Researcher: The target is the bacterial UPF0102 protein Sulba_0188.

Target sequence: MSVKIGKEAEERACAYLEDEGYAILERNFYSKFGEIDVIALKESTLHFCEVKYSKRYDPIVRITPAKMQKIIKTIHYYLLTHKTRYDYQMDAILITNEKIEIIKNISY

Starting minibinder: SEEEKRRYLEKKADQAVELGRLLYEDGYSGEDISFVASQLLDSFASDPDADDEIAKEAADRLYELARRQ

The two are predicted to dock like this:
């Protein structure tokens, strides 16, 4: 997908998360091991979010094992370099032209 | 409390060692693993509550992994 579509999807994801009561802590967090699209906080839980855009709704979250490993390493790096005591989970934010859906706890 | 501070520091050190282990298993360079050790030591050096023994033990484990790679 183009950079413009990815930026628009990320902006929509963050706006949706804020409407749902999340505080956005960081966007596009990079490490030398990978990246995380959005880091948000709700009810004392850190949510490490992967934003997925598609034209049409597809409820199946598709993240390759290699991509998942990079995200996990980057989560550990974030936790190492930030002073936080919150529990955490990994979520996907599915973005289509018509709706946005949070798929929680996708690392299992 | 002092107990809560210690648990937090131990958890942070464990996160660093776990990252090093994941890097080792996935064939990352010893330089990448040593980078994790340096970040752990920097994090503890900047924390006035940090325990030098916790950081040293974890860094030693990371440097051992780095040498094997």
């Amino acid at each position: 997908m183009s950079v413009k579509i990815g930026k628009e999807a990320e902006e929509r994801a963050c706006a949706y998360l804020e409407d749902e009561g999340y505080a956005i802590l960081e966007r596009n967090f990079y490490s030398k091991f990978g990246e995380i699209d959005v880091i948000a906080l709700k009810e004392s839980t850190l949510h490490f979010c992967e934003v997925k855009y598609s034209k049409r709704y597809d409820p199946i979250v598709r993240i390759t094992p290699a991509k998942m490993q990079k995200i996990i390493k980057t989560i550990h790096y974030y936790l190492l370099t930030h002073k936080t005591r919150y529990d955490y989970q990994m979520d996907a934010i599915l973005i289509t032209n018509e709706k946005i859906e949070i798929i929680k706890n996708i690392s299992y | 409390s002092e107990e809560e501070k210690r648990r937090y520091l131990e958890k942070k050190a464990d996160q660093a060692v776990e990252l090093g282990r994941l890097l080792y298993e996935d064939g990352y360079s010893g330089e990448d693993i040593s980078f994790v050790a340096s970040q752990l030591l920097d994090s503890f050096a900047s924390d006035p509550d940090a325990d030098d023994e916790i950081a040293k033990e974890a860094a030693d484990r990371l440097y051992e992994l780095a040498r094997r790679q």

All structures and binding effects here are computed, and would need experiments to confirm them.

The first step mutates the binder with E4->K, L23->N and Q39->L. On the target, E4 makes a backbone hydrogen bond with R85, L23 rests against F33 and K73, and Q39 hydrogen-bonds to Y77. What happens?

Modeller: The variant is predicted to bind far worse, so the start remains the baseline. K4 loses steady contact, N23 hydrogen-bonds to target K73, and L39 meets target Y77 and L80 but cannot hydrogen-bond through its side chain. No single mutation can be blamed.

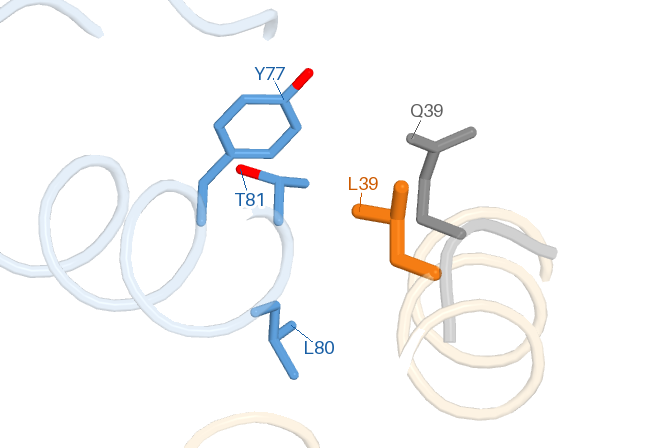
Q39->L beside target Y77, L80 and T81, with the old side chain gray, the new one orange and target residues blue. Dashes in these pictures mark polar contacts in a single prediction; a bond that most other predictions lack is treated as absent in the text.

Researcher: What about A16->N, where the binder's first helix sits against target L80?

Modeller: Predicted binding is far worse, and no reliable bound arrangement emerges. A larger, polar side chain probably fits poorly against that leucine.

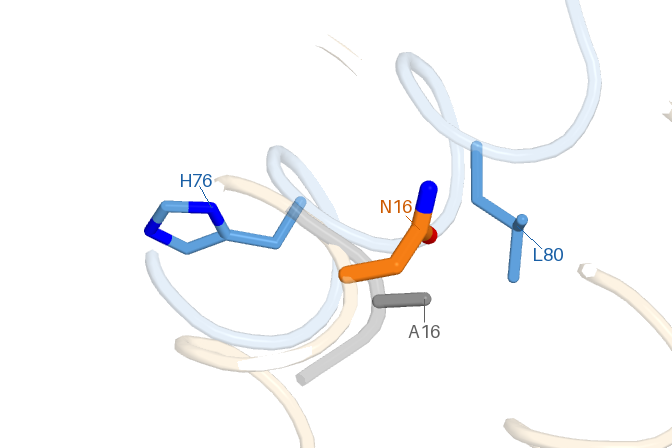
A16->N with target H76 and L80.

Researcher: And E4->M alone, at the hydrogen bond with target R85?

Modeller: Predicted binding is essentially unchanged, and the baseline stays. M4 keeps the backbone bond, suggesting that glutamate's charge is dispensable.

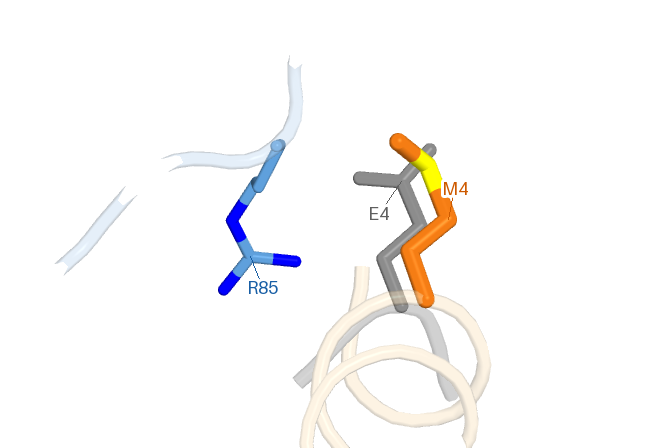
E4->M with target R85.

Researcher: Next come A16->K, E18->S and L40->V. Binder A16 and L40 touch target L80, while E18 lies against target H76.

Modeller: Together they are predicted to bind far worse. K16 and V40 still reach L80 and S18 hydrogen-bonds to H76, but binder K12 loses L80 and binder Y8 loses target K83 and R85. A long lysine might displace the first helix, though its effect isn't isolated.

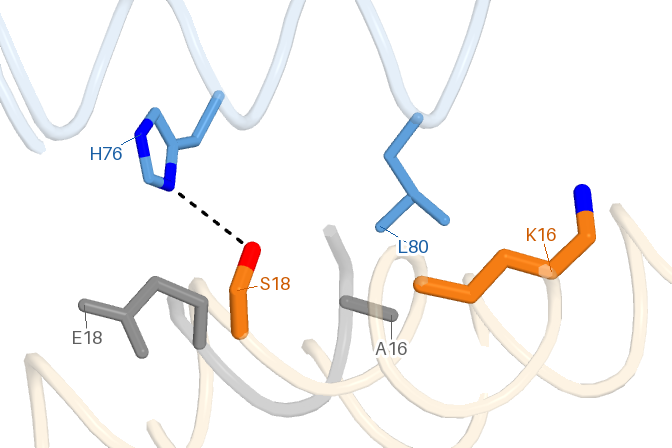
A16->K and E18->S with target H76 and L80.

Researcher: How about E4->Q, L19->R and V36->A? E4 bonds with target R85, L19 nestles among target F33, K73, H76 and Y77, and V36 touches F33.

Modeller: This design is expected to bind far worse, with no dependable placement on the target. Putting a charge into a largely aromatic site is a plausible cause, but so is shrinking the valine.

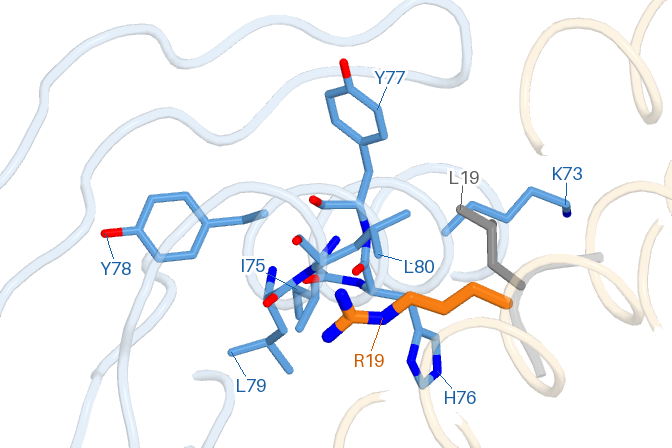
L19->R, laid onto the earlier design's pose, with target K73 and I75 through L80.

Researcher: Suppose that same leucine changes alone, with L19->F?

Modeller: It is predicted to bind about as well, so leucine stays. F19 keeps the same partners and adds target L80, while binder A16 loses L80. The site seems to accept a larger hydrophobic group without rewarding it.

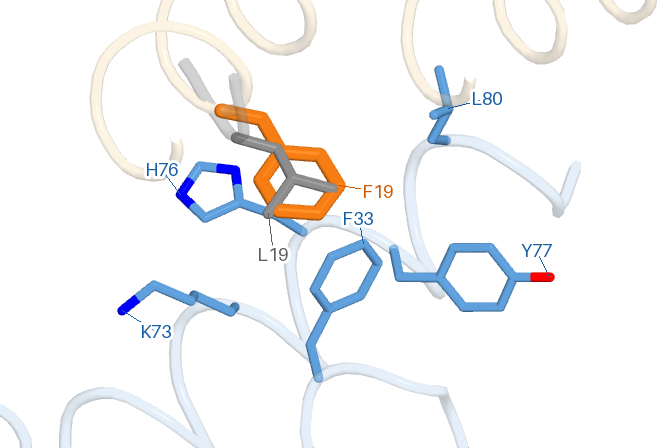
L19->F with target F33, K73, H76, Y77 and L80.

Researcher: Now E25->L, D26->S and E31->R. Only D26 has a steady partner, forming a salt bridge with target K73.

Modeller: The prediction is worse binding. S26 hydrogen-bonds to K73, while L25 and R31 make no lasting contact. Losing the charge pair may matter, although the other mutations could contribute.

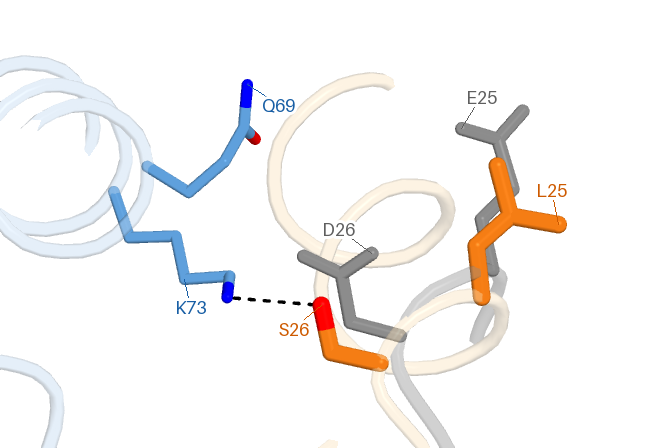
D26->S and E25->L with target Q69 and K73.

Researcher: What does L19->A do to the site among target F33, K73, H76 and Y77?

Modeller: It is predicted to bind far worse, and its position on the target becomes uncertain. Alanine probably leaves a hollow that leucine or phenylalanine can fill.

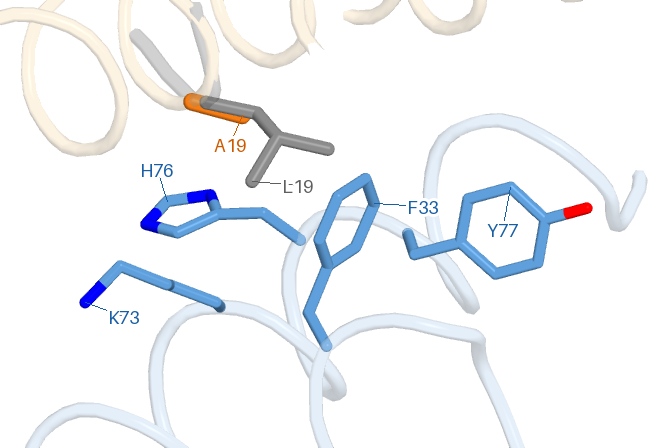
L19->A, laid onto the earlier design's pose, with target F33, K73, H76 and Y77.

Researcher: Take Q15->E, Y28->L and Q39->E. Q15 hydrogen-bonds to target H76 and touches L79, Y28 in the binder's loop leans on target F33 and K73, and Q39 bonds to target Y77.

Modeller: There is no real change in predicted binding, and none is adopted. Both glutamates preserve the hydrogen bonds, which may explain the tolerance. L28 only grazes K73.

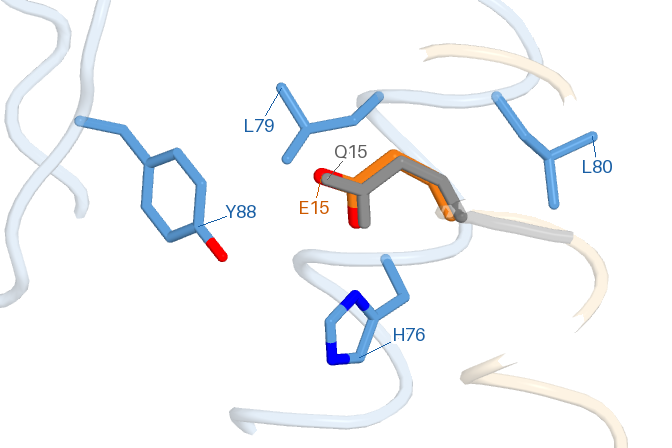
Q15->E with target H76, L79, L80 and Y88.

Researcher: And K11->R? This first-helix lysine only brushes target D87.

Modeller: Arginine is predicted to bind better and joins the baseline. R11 lightly touches target R85, Y86 and D87. Binder Q15 gains target L80, while binder L19 loses target H76. Arginine's broad charged tip may suit this edge, but such faint contacts don't clearly explain the gain.

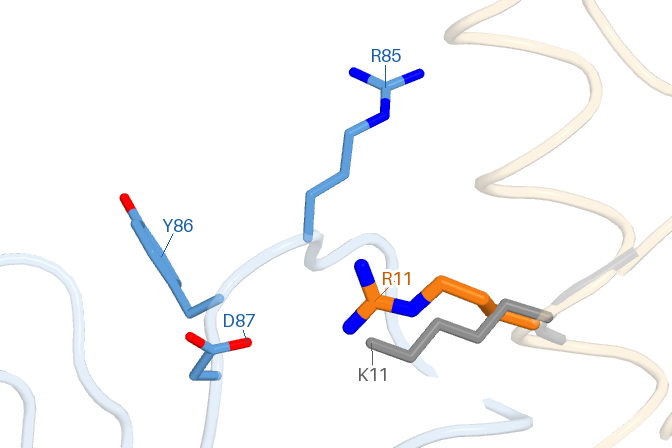
K11->R with target R85, Y86 and D87.

Researcher: What of E53->A, in the binder's third helix, with no steady target contact?

Modeller: Predicted binding holds level, so the baseline keeps E53. Alanine makes no contact either, as expected away from the interface.

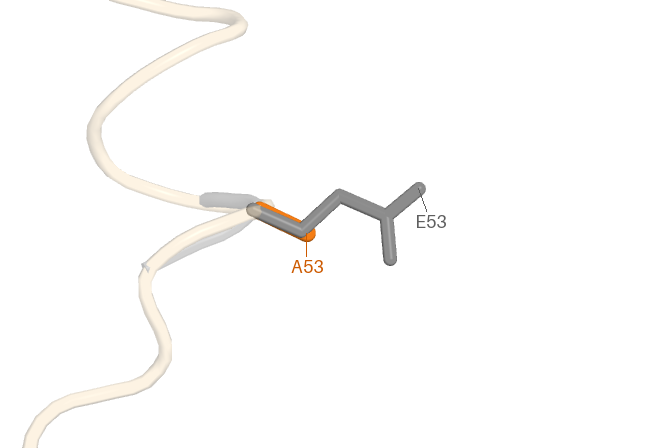
E53->A, with no target residue close enough to draw.

Researcher: Then L19->I, D26->E and F35->W. L19 touches target F33, K73 and Y77, D26 pairs with K73, and F35 lies against target K32, F33 and Y77.

Modeller: Far worse binding is predicted, without a trustworthy bound arrangement. Each swap keeps the chemistry but alters branching, length or bulk, so shape probably matters here. The culprit is unresolved.

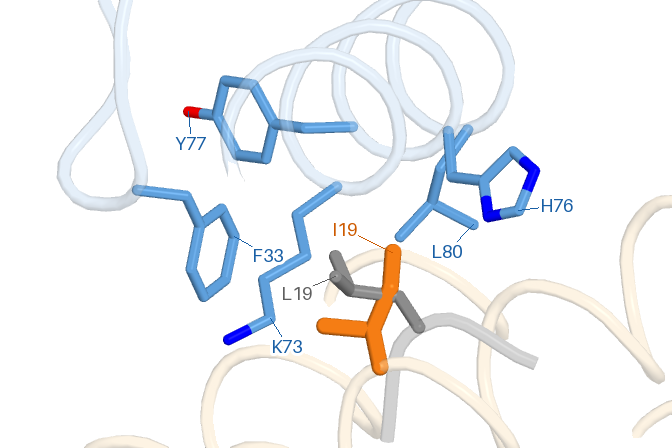
L19->I with target F33, K73, H76, Y77 and L80.

Researcher: How does E18->F fare, where glutamate lies against target H76?

Modeller: It is predicted to bind worse. F18 still touches H76 and binder L19 regains it, but binder Q15 loses target L80. The ring finds no additional partner, and the contacts leave the decline largely unexplained.

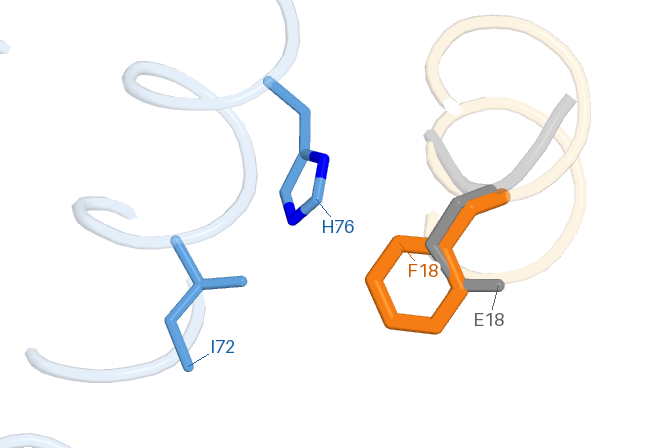
E18->F with target I72 and H76.

Researcher: Consider Q15->M, L23->W and Y28->R. Q15 bonds to target H76 and touches L79 and L80, while L23 and Y28 both meet target F33 and K73.

Modeller: That combination is predicted to bind far worse. M15 touches target H76 and Y88 without the hydrogen bond, W23 adds target K32, and R28 only skims K32. Binder Q39 also loses its bond to target Y77. Crowding and lost hydrogen bonds could both contribute.

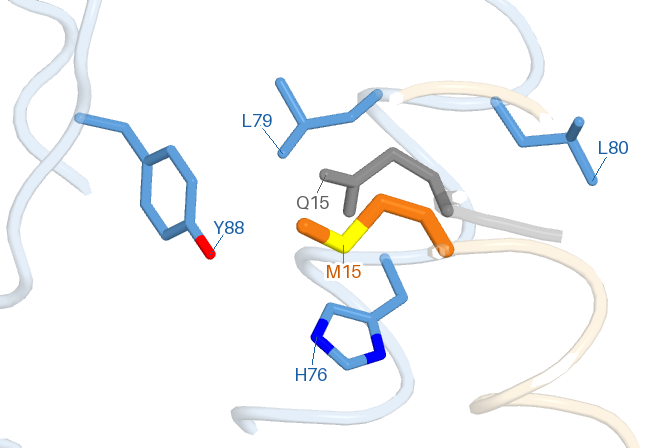
Q15->M with target H76, L79, L80 and Y88.

Researcher: What about Q15->H, S43->V and D60->A? Q15 has those same partners, S43 hydrogen-bonds to the backbone of target L80, and D60 has no steady contact.

Modeller: This design is predicted to bind better, and all three enter the baseline. H15 keeps the H76 bond and touches target L79 and Y88. V43 grazes target L80 and T81, and A60 stays clear. Binder K12 now hydrogen-bonds to the backbone of target L79, L80 and H82. That network may help, but no mutation earns the credit alone.

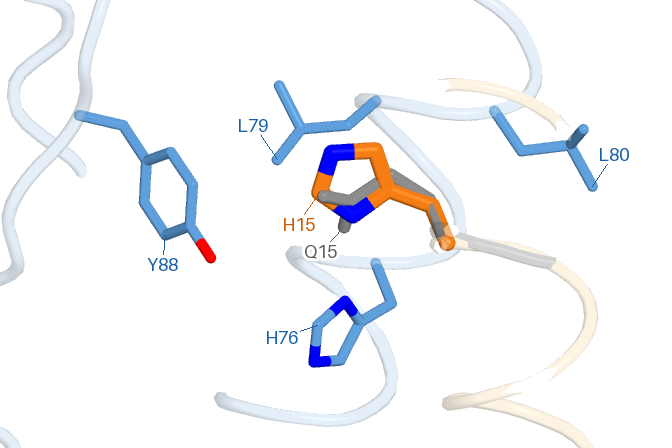
Q15->H with target H76, L79, L80 and Y88.

Researcher: Next are K12->E, F35->Q and Q39->T. K12 makes those backbone bonds, F35 meets target K32, F33 and Y77, and Q39 bonds to Y77.

Modeller: Binding is predicted to be worse. E12 retains only faint contacts, Q35 hydrogen-bonds to K32, and T39 touches target L80 instead of Y77. Glutamate cannot donate hydrogen bonds to backbone carbonyls as lysine can, and losing the ring beside F33 may also hurt.

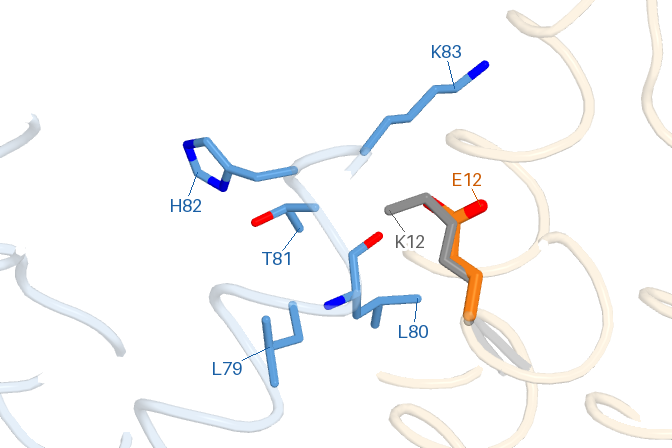
K12->E with target L79 through K83.

Researcher: And L23->F alone, against target F33 and K73?

Modeller: The variant is predicted to bind far worse. F23 keeps both partners, but binder L19, Y28 and D32 all lose F33. The bigger ring probably pries its neighbours away.

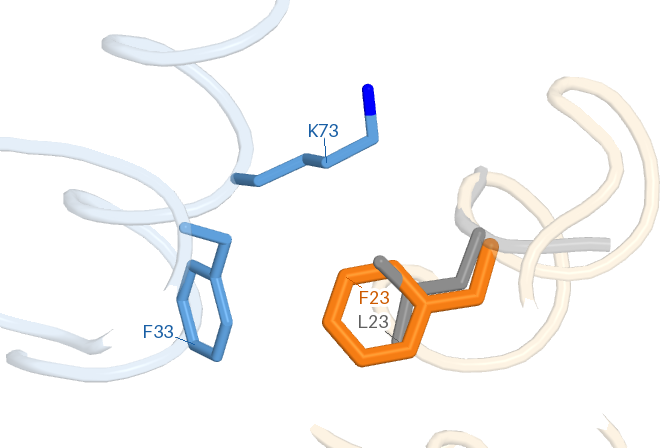
L23->F with target F33 and K73.

Researcher: What if K12->R and L19->M accompany L23->F? K12 bonds to the target backbone at L79, L80 and H82, L19 touches target F33, K73 and Y77, and L23 touches F33 and K73.

Modeller: Again, predicted binding is far worse than the baseline's. R12 keeps only the L80 bond, M19 trades K73 for target H76, and binder Y28 and D32 lose F33. F23 could account for the drop, so the other mutations are hard to judge.

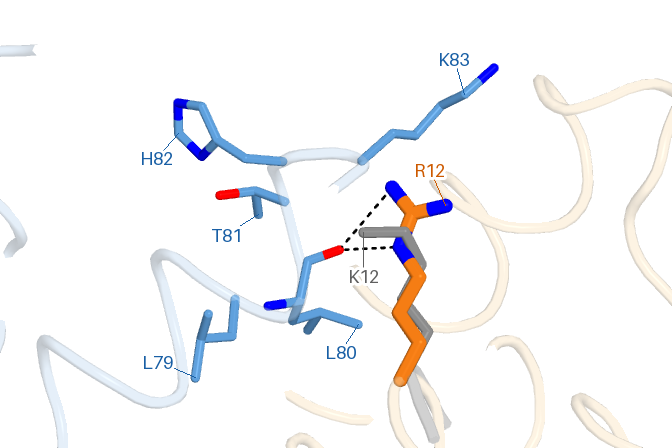
K12->R with target L79 through K83.

Researcher: Which design comes out best?

Modeller: The one carrying K11->R, Q15->H, S43->V and D60->A. It is predicted to bind far better than the start, with a confidently modelled interface.

Final sequence: SEEEKRRYLERKADHAVELGRLLYEDGYSGEDISFVASQLLDVFASDPDADDEIAKEAAARLYELARRQ

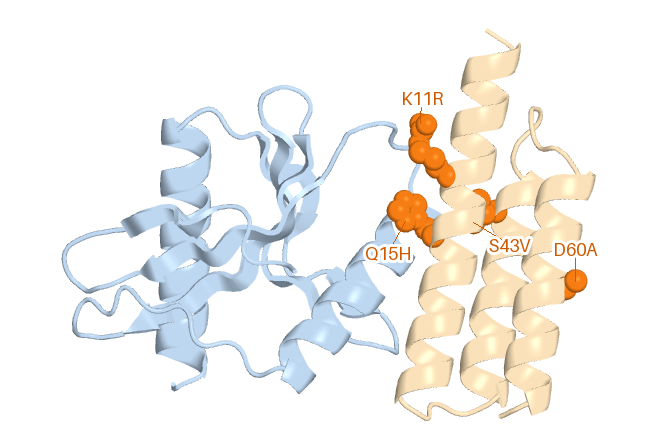
The final complex, with the target pale blue, the binder pale orange and side chains that differ from the start as orange spheres.

Researcher: So what does this target want from a binder?

Modeller: The predictions favor closely fitted hydrophobic side chains around target F33, Y77 and L80. On the binder, that means leucine or phenylalanine at 19, leucine at 23 and a small alanine at 16, supported by F35, V36 and L40.

Around these, they favor arginine at 11 and, with less direct evidence, K12 reaching the target backbone, hydrogen-bonding groups at 15 and 39 for target H76 and Y77, and D26 and D32 pairing with target K73 and K32. They argue against hollowing out binder position 19, putting a bulky ring at 18 or 23, or placing larger polar side chains at 16.